A protein surface that mixes aromatic rings with arginines poses a double chemical problem: a partner must cover the nonpolar faces while compensating any polar groups that it takes away from water. The target here, a helix-turn-helix DNA binding domain protein, presented such a surface, largely on helices, and the binder was an antibody Fv. All structures and outcomes described here were predicted by a model, and none was measured in an experiment.

Target sequence: MVSPMAPNAPTGLVRRMFALFHLGGVQQKRADRLAVASYVTWRRIGTTDDLTEADIKAIVATLEYWRFAGQIEYRCRRIAESMQEVSA

Starting design: VH: EVQLVQSGAEVKKPGASVKVSCKASGYTFTDHYIHWVRQAPGQGLEWIGGIDPEDGETYYRRKFQGRVTMTADTSTSTVYMELSSLRSEDTAVYYCARYPSDKEEKIAGLLYWGQGTLVTVSS VL: DVQVTQSPSSLSASVGDRVTITCRSSQSVPNGGPVIFLSWYLHKPGKAPQLLIYDASNRASGVPDRFSGSGSGTDFTLTISSLQPEDFATYYCLQEMFGPPTFGQGTKVEIK

The predicted pose of the binder on its target:
Amino acid sequence: MVSPMAPNAPTGLVRRMFALFHLGGVQQKRADRLAVASYVTWRRIGTTDDLTEADIKAIVATLEYWRFAGQIEYRCRRIAESMQEVSA
Amino acid sequence: EVQLVQSGAEVKKPGASVKVSCKASGYTFTDHYIHWVRQAPGQGLEWIGGIDPEDGETYYRRKFQGRVTMTADTSTSTVYMELSSLRSEDTAVYYCARYPSDKEEKIAGLLYWGQGTLVTVSS
Amino acid sequence: DVQVTQSPSSLSASVGDRVTITCRSSQSVPNGGPVIFLSWYLHKPGKAPQLLIYDASNRASGVPDRFSGSGSGTDFTLTISSLQPEDFATYYCLQEMFGPPTFGQGTKVEIK
Repeated sequence: MVSPMAPNAPTGLVRRMFALFHLGGVQQKRADRLAVASYVTWRRIGTTDDLTEADIKAIVATLEYWRFAGQIEYRCRRIAESMQEVSA
Repeated sequence: EVQLVQSGAEVKKPGASVKVSCKASGYTFTDHYIHWVRQAPGQGLEWIGGIDPEDGETYYRRKFQGRVTMTADTSTSTVYMELSSLRSEDTAVYYCARYPSDKEEKIAGLLYWGQGTLVTVSS
Repeated sequence: DVQVTQSPSSLSASVGDRVTITCRSSQSVPNGGPVIFLSWYLHKPGKAPQLLIYDASNRASGVPDRFSGSGSGTDFTLTISSLQPEDFATYYCLQEMFGPPTFGQGTKVEIK
């Protein structure tokens, strides 16, 4: 399996995605980051290396709105908590 | 108590501009985004856009891009929404609204609303 | 932008009736997935909209138990279990799951 993150994704877009994960409070815990990525892309993301450029664009566009709504931390937390409830 | 108090009704002609104000109190003005929603007579609610008062960042619905400008004045805790090139279909009640913070309530809905401002566009 | 369509556009009902209003999103959330960012509002002429339900199924503070929300995928419902005189109003859903927020076109609930 080739595992480079989004082989043609611009570096700025990738960097912005991780900045948004940080603003959402999910950067420090891998499971939480992957839960949010899985929510937005509508598929199970086991590693951020598997994200395509289209996936990253969707994550950025969605989290940018949540940030603009002042809801990025709340929504990322709700998603992360809901994944913990399922796995427990 | 969170309050959003809007400016009074306006009557405008087609082609003019209108600027509606929304004065916030009861919370730290720069900590919360203000959103604008309108309702034309006989129509449903329509989200227009919003502004972050801290740095003036805006996010407009594409339909309004180029005609709407939102600004914030931190010295008066007031947000303004200006709509230009008015048309008769812009006749509506315009509302400002905001989400609560985690300190207020842990919800993801527009909880706090201004009283509305009727803008009438007529020849 | 993600579109949401409400049905019915209007309905007539009597006090005590069970009322169901549906909001359909043009884009779905995976079945059995996490929280759904969709809210319901009540709006009466001359008043500001009032938040009823957030996250598809959670009542906002002070909202009576007769209001409930549910849904998954593309279909979300607001149910009023026993309609009261103060519930005659127009109801809107708001989706915030995908891109900029969009309201449904509204459902007017009228007295029969």

Numbering is sequential along each chain, with no antibody scheme applied. Binder residues are marked heavy or light, and the starting design served as the first lead.

In round 1, heavy Gly50Ser ranked worse than the starting design. The glycine, in CDR-H2, had only grazed target Phe68. The variant could not be placed reliably on the target, so its contacts offered no explanation, although a polar group may have been unwelcome beside that ring.

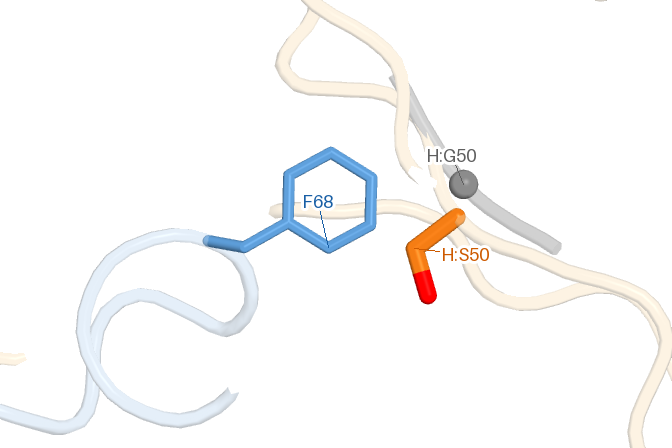
Heavy Gly50Ser beside target Phe68, with the old side chain in gray, the new one in orange and the target's residues in blue. Throughout, dashed lines are the polar contacts of just the one model drawn; the text follows the consensus of the predictions, so the two can differ.

Round 2, heavy Glu57Asp, left the ranking essentially unchanged. Both acids formed a salt bridge with target Arg67 and rested against Phe68, suggesting that this position could spare a methylene group. The current lead kept its glutamate.

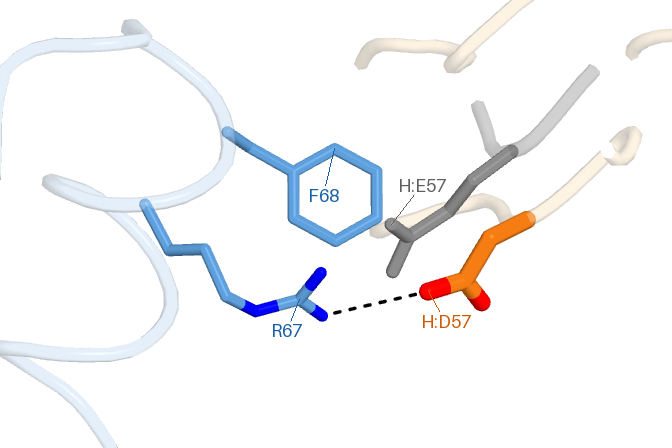
Heavy Glu57Asp with target Arg67 and Phe68.

Round 3 combined heavy Gly50Asp, Pro100Lys and Lys106Gly, and the modelled interaction got weaker. The original residues had lightly touched target Phe68, Gln71 and Tyr74, respectively. With no dependable structure for the variant, the loss could not be assigned to any one mutation.

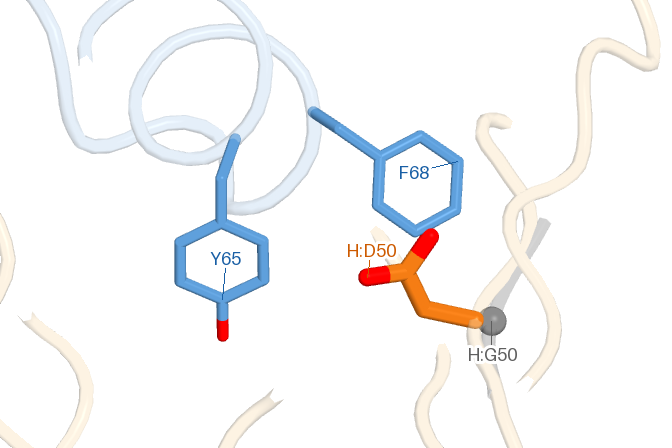
Heavy Gly50Asp, overlaid on the earlier design's pose, with target Tyr65 and Phe68.

In round 4, light Pro34Leu ranked far better and became the current lead. This CDR-L1 proline had rested on target Ser82, whereas leucine reached Val86. Distant contacts shifted too: heavy Tyr33 gained a hydrogen bond to the backbone of target Phe68, and heavy Tyr99 switched its hydrogen bond from target Tyr65 to Arg75. The new nonpolar contact may have helped, but so may the removal of proline, whose ring restricts the shapes a loop can take.

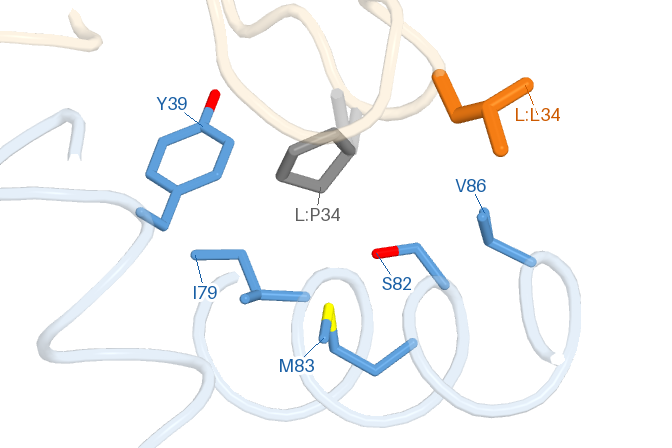
Light Pro34Leu with target Tyr39, Ile79, Ser82, Met83 and Val86.

Heavy Tyr59Phe, heavy Tyr99Leu and light Gly99Lys, tried together in round 5, ranked far worse. In the current lead, heavy Tyr59 lay against target Glu64, Tyr65 and Phe68, heavy Tyr99 hydrogen-bonded to target Arg75, and the backbone of light Gly99 bonded to target Thr62. The variant's placement was too uncertain to show which of these had suffered.

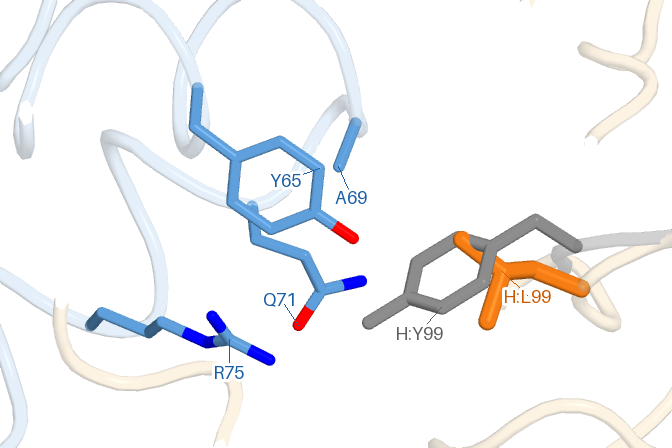
Heavy Tyr99Leu, overlaid on the earlier design's pose, with target Tyr65, Ala69, Gln71 and Arg75.

Round 6 introduced light Val35Leu, which weakened the modelled interaction. Leucine preserved valine's backbone hydrogen bond to target Tyr39 and its contacts with Arg78 and Ile79, and also reached Ser82. The contacts therefore did not explain the decline; perhaps the compact, beta-branched valine suited the loop better.

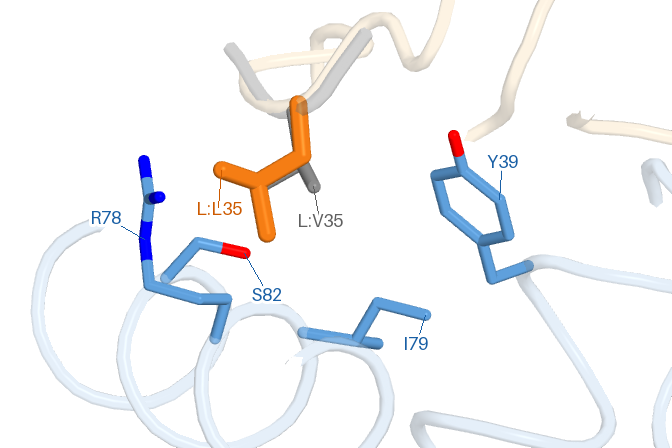
Light Val35Leu with target Tyr39, Arg78, Ile79 and Ser82.

With light Gly99Thr in round 7, the design ranked far worse. The backbone hydrogen bond from this CDR-L3 position to target Thr62 disappeared, and threonine merely brushed Ala61, Thr62 and Tyr65. Heavy His35 and Trp47 also lost contact with target Tyr65. Glycine probably allowed a close approach or backbone shape that a larger residue prevented, which would also fit the lysine variant of round 5.

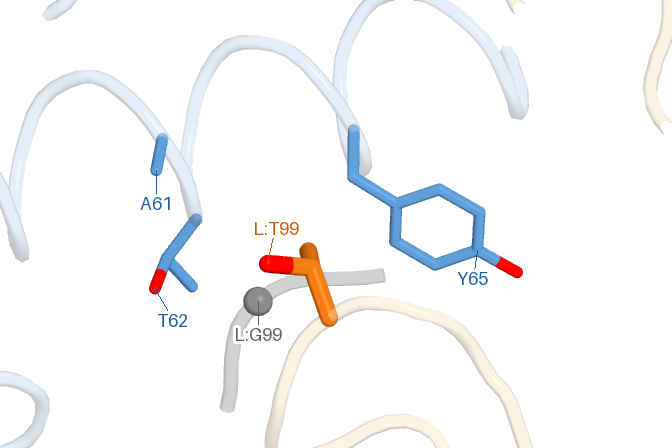
Light Gly99Thr with target Ala61, Thr62 and Tyr65.

Round 8 tested light Leu34Asp; the modelled interaction got stronger, and the variant became the current lead. Aspartate gave up the contact with target Val86 and only skirted Arg78, while heavy His35 replaced heavy Tyr33 in bonding to the backbone of target Phe68. Leucine's nonpolar contact was thus dispensable. A reading that fitted both substitutions was that losing proline helped the loop settle, and that a negative charge near the arginine added some attraction.

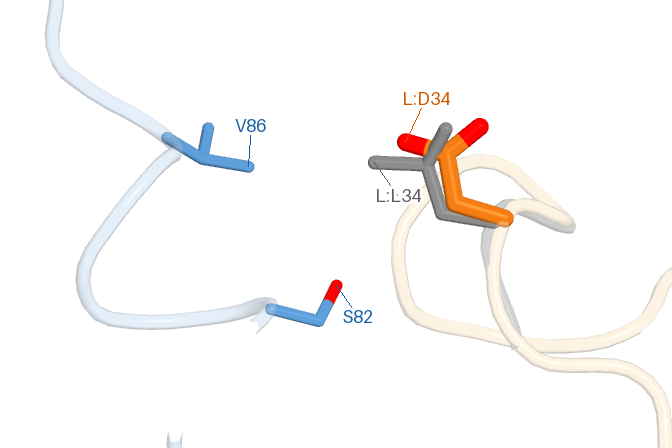
Light Leu34Asp with target Ser82 and Val86.

In round 9, heavy Glu57Trp, Tyr99Leu and Ala108Asp together ranked worse. Tryptophan lay against target Arg67 and Phe68 but could not form glutamate's salt bridge. Leucine still met target Ala69 but lost tyrosine's hydrogen bond and packing with Tyr65, and aspartate, like the alanine before it, made only marginal contact. Either lost polar interaction could have mattered, but neither was tested alone.

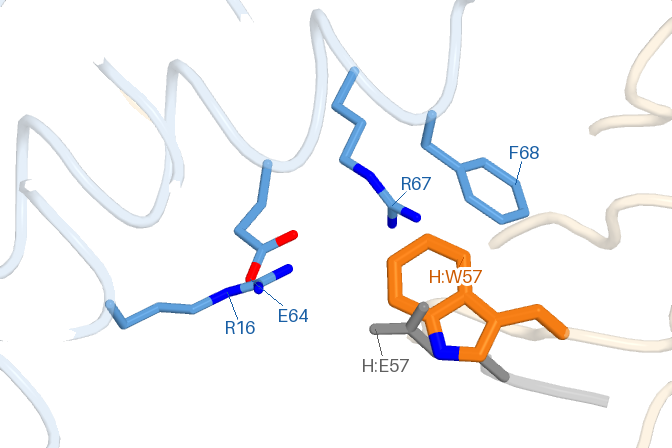
Heavy Glu57Trp with target Arg16, Glu64, Arg67 and Phe68.

Light Phe37Ser, in round 10, made the modelled interaction far weaker. The phenyl ring had nestled among target Tyr39, Trp66, Arg75 and Ile79, whereas serine offered only a hydrogen bond to Arg75. That bond was apparently a poor exchange for filling a largely hydrophobic patch.

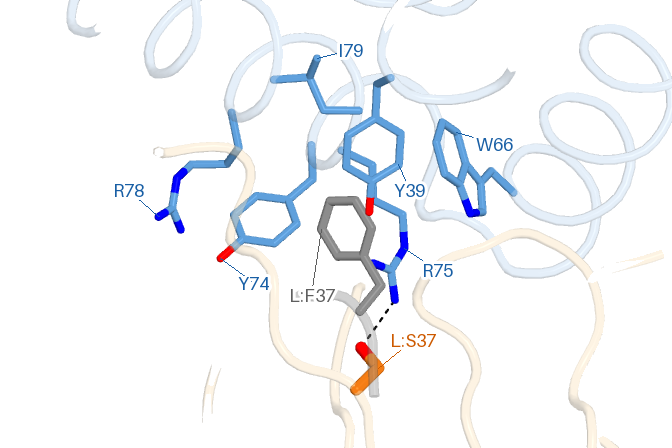
Light Phe37Ser with target Tyr39, Trp66, Arg75 and Ile79.

The mutation in round 11 was light Glu96Val, and it ranked worse. This CDR-L3 glutamate had formed a salt bridge with target Arg75 and both touched and hydrogen-bonded to Tyr65. Valine made backbone hydrogen bonds with target Trp66 and Arg75 and still lay against the arginine, so the missing carboxylate and lost Tyr65 contact were the likely causes.

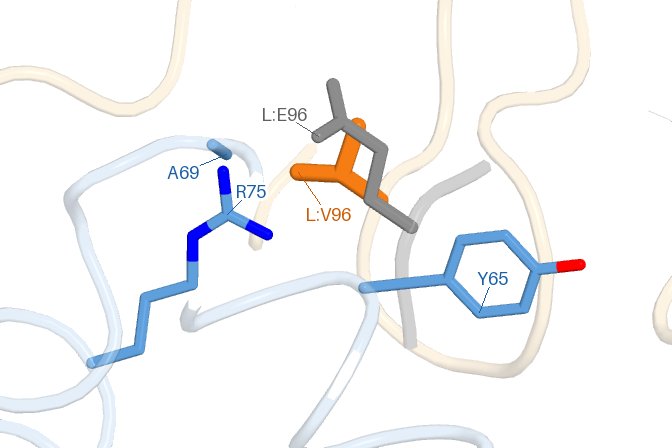
Light Glu96Val with target Tyr65, Ala69 and Arg75.

Round 12 brought together heavy Glu57Asp, light Val29Pro and light Glu96Asp, and ranked far worse. Both shortened acids kept their salt bridges, but heavy Asp57 lost contact with target Phe68 and light Asp96 lost the hydrogen bonds to target Tyr65 and Trp66. Light Val29 had covered target Tyr39 and Trp42, while proline scarcely reached the latter. Since heavy Glu57Asp had been neutral in an earlier lead, suspicion fell on the light-chain mutations, without distinguishing between them.

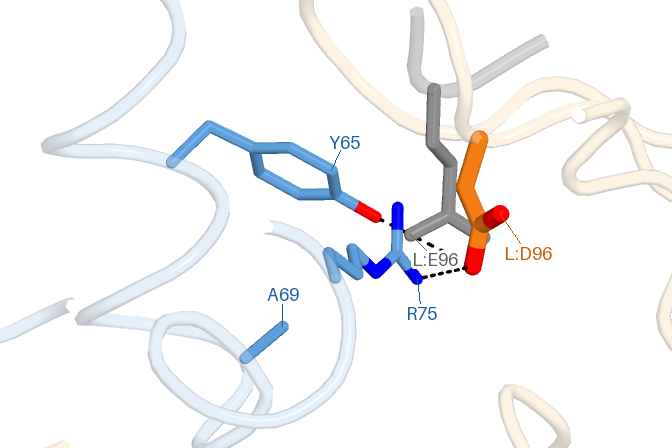
Light Glu96Asp with target Tyr65, Ala69 and Arg75.

When heavy Tyr59Asp was tried in round 13, the modelled interaction got weaker. Tyrosine had spread across target Glu64, Tyr65 and Phe68 and hydrogen-bonded to the backbone of Ala61. Aspartate retained only the Phe68 contact, and its charge may have been unfavourable near target Glu64.

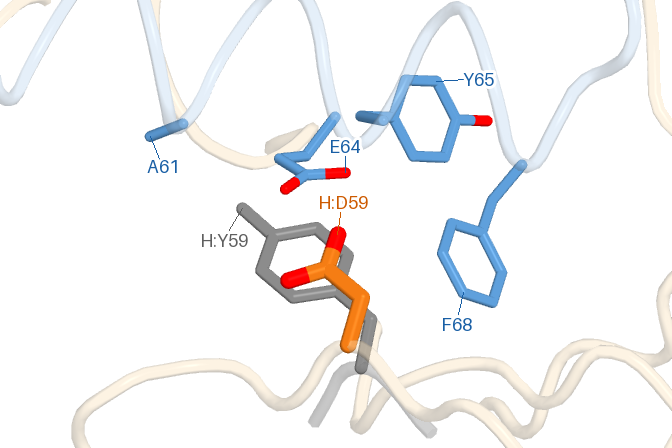
Heavy Tyr59Asp with target Ala61, Glu64, Tyr65 and Phe68.

Heavy Tyr59Phe, in round 14, ranked about level with the current lead and was not carried forward. Phenylalanine lost the hydrogen bond but lay against target Ala61, Glu64, Tyr65 and Phe68. This suggested that the ring mattered more than the hydroxyl, and that the loss in round 5 had probably come from the other mutations.

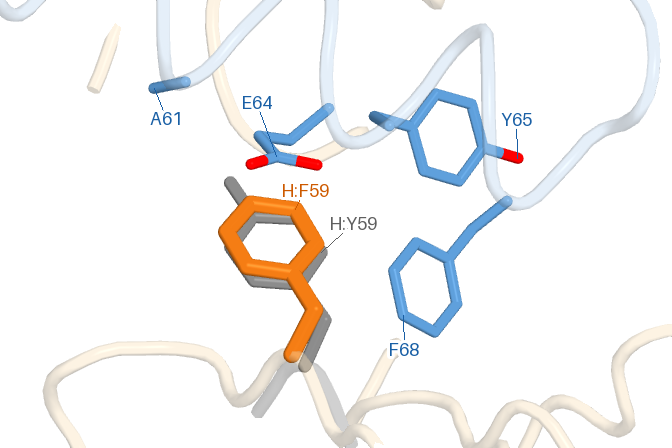
Heavy Tyr59Phe with target Ala61, Glu64, Tyr65 and Phe68.

Round 15 combined heavy Gly50Pro, heavy Ala108Thr and light Phe98Thr, which ranked better and became the current lead. Where glycine and alanine had made glancing contact, heavy Pro50 sat against target Phe68 and heavy Thr108 against target Tyr74 and Arg75. Light Thr98 kept phenylalanine's contact with target Trp42 and added a hydrogen bond to the backbone of Val40. No single mutation could be credited, but heavy position 50 evidently had room for more than glycine, so polarity seemed a likelier problem than size for the earlier serine and aspartate.

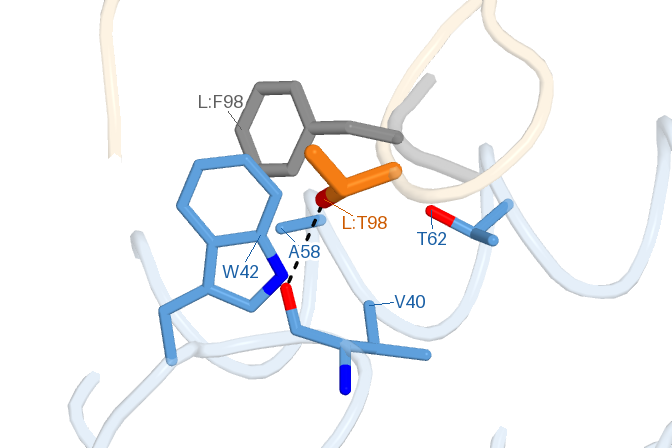
Light Phe98Thr with target Val40, Trp42, Ala58 and Thr62.

This design was the best overall and ranked far better than the start. It carried heavy Gly50Pro and Ala108Thr with light Pro34Asp and Phe98Thr, and its interface was predicted with confidence.

Final design: VH: EVQLVQSGAEVKKPGASVKVSCKASGYTFTDHYIHWVRQAPGQGLEWIGPIDPEDGETYYRRKFQGRVTMTADTSTSTVYMELSSLRSEDTAVYYCARYPSDKEEKITGLLYWGQGTLVTVSS VL: DVQVTQSPSSLSASVGDRVTITCRSSQSVPNGGDVIFLSWYLHKPGKAPQLLIYDASNRASGVPDRFSGSGSGTDFTLTISSLQPEDFATYYCLQEMTGPPTFGQGTKVEIK

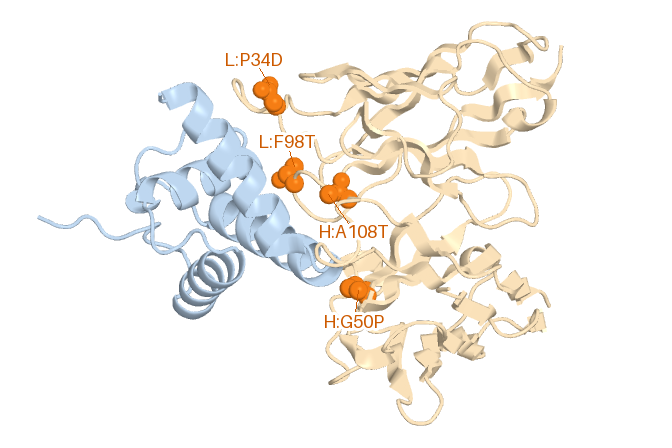
The final complex, with the target in pale blue, the binder in pale orange and the side chains that differ from the start as orange spheres.

Taken together, the predictions favoured a binder that covered the target's aromatic residues and met its arginines with acids. The clearest preferences lay in the light chain: Phe37 against target Tyr39, Trp66 and Ile79, Glu96 paired with target Arg75, and Gly99 bringing its backbone to target Thr62. Light position 34 did best with aspartate and worst with proline, and light position 35 preferred valine to leucine. Heavy position 59 called for an aromatic ring near target Phe68, while heavy position 57 accepted either acid opposite target Arg67.

With support only from combined mutations, the predictions also favoured keeping heavy Tyr99 and light Val29, with proline at heavy position 50 and threonine at heavy 108 and light 98. They argued against polar residues at heavy position 50, larger residues in place of light Gly99, removing the charge of light Glu96, and trading the rings of light Phe37 or heavy Tyr59 for small polar side chains.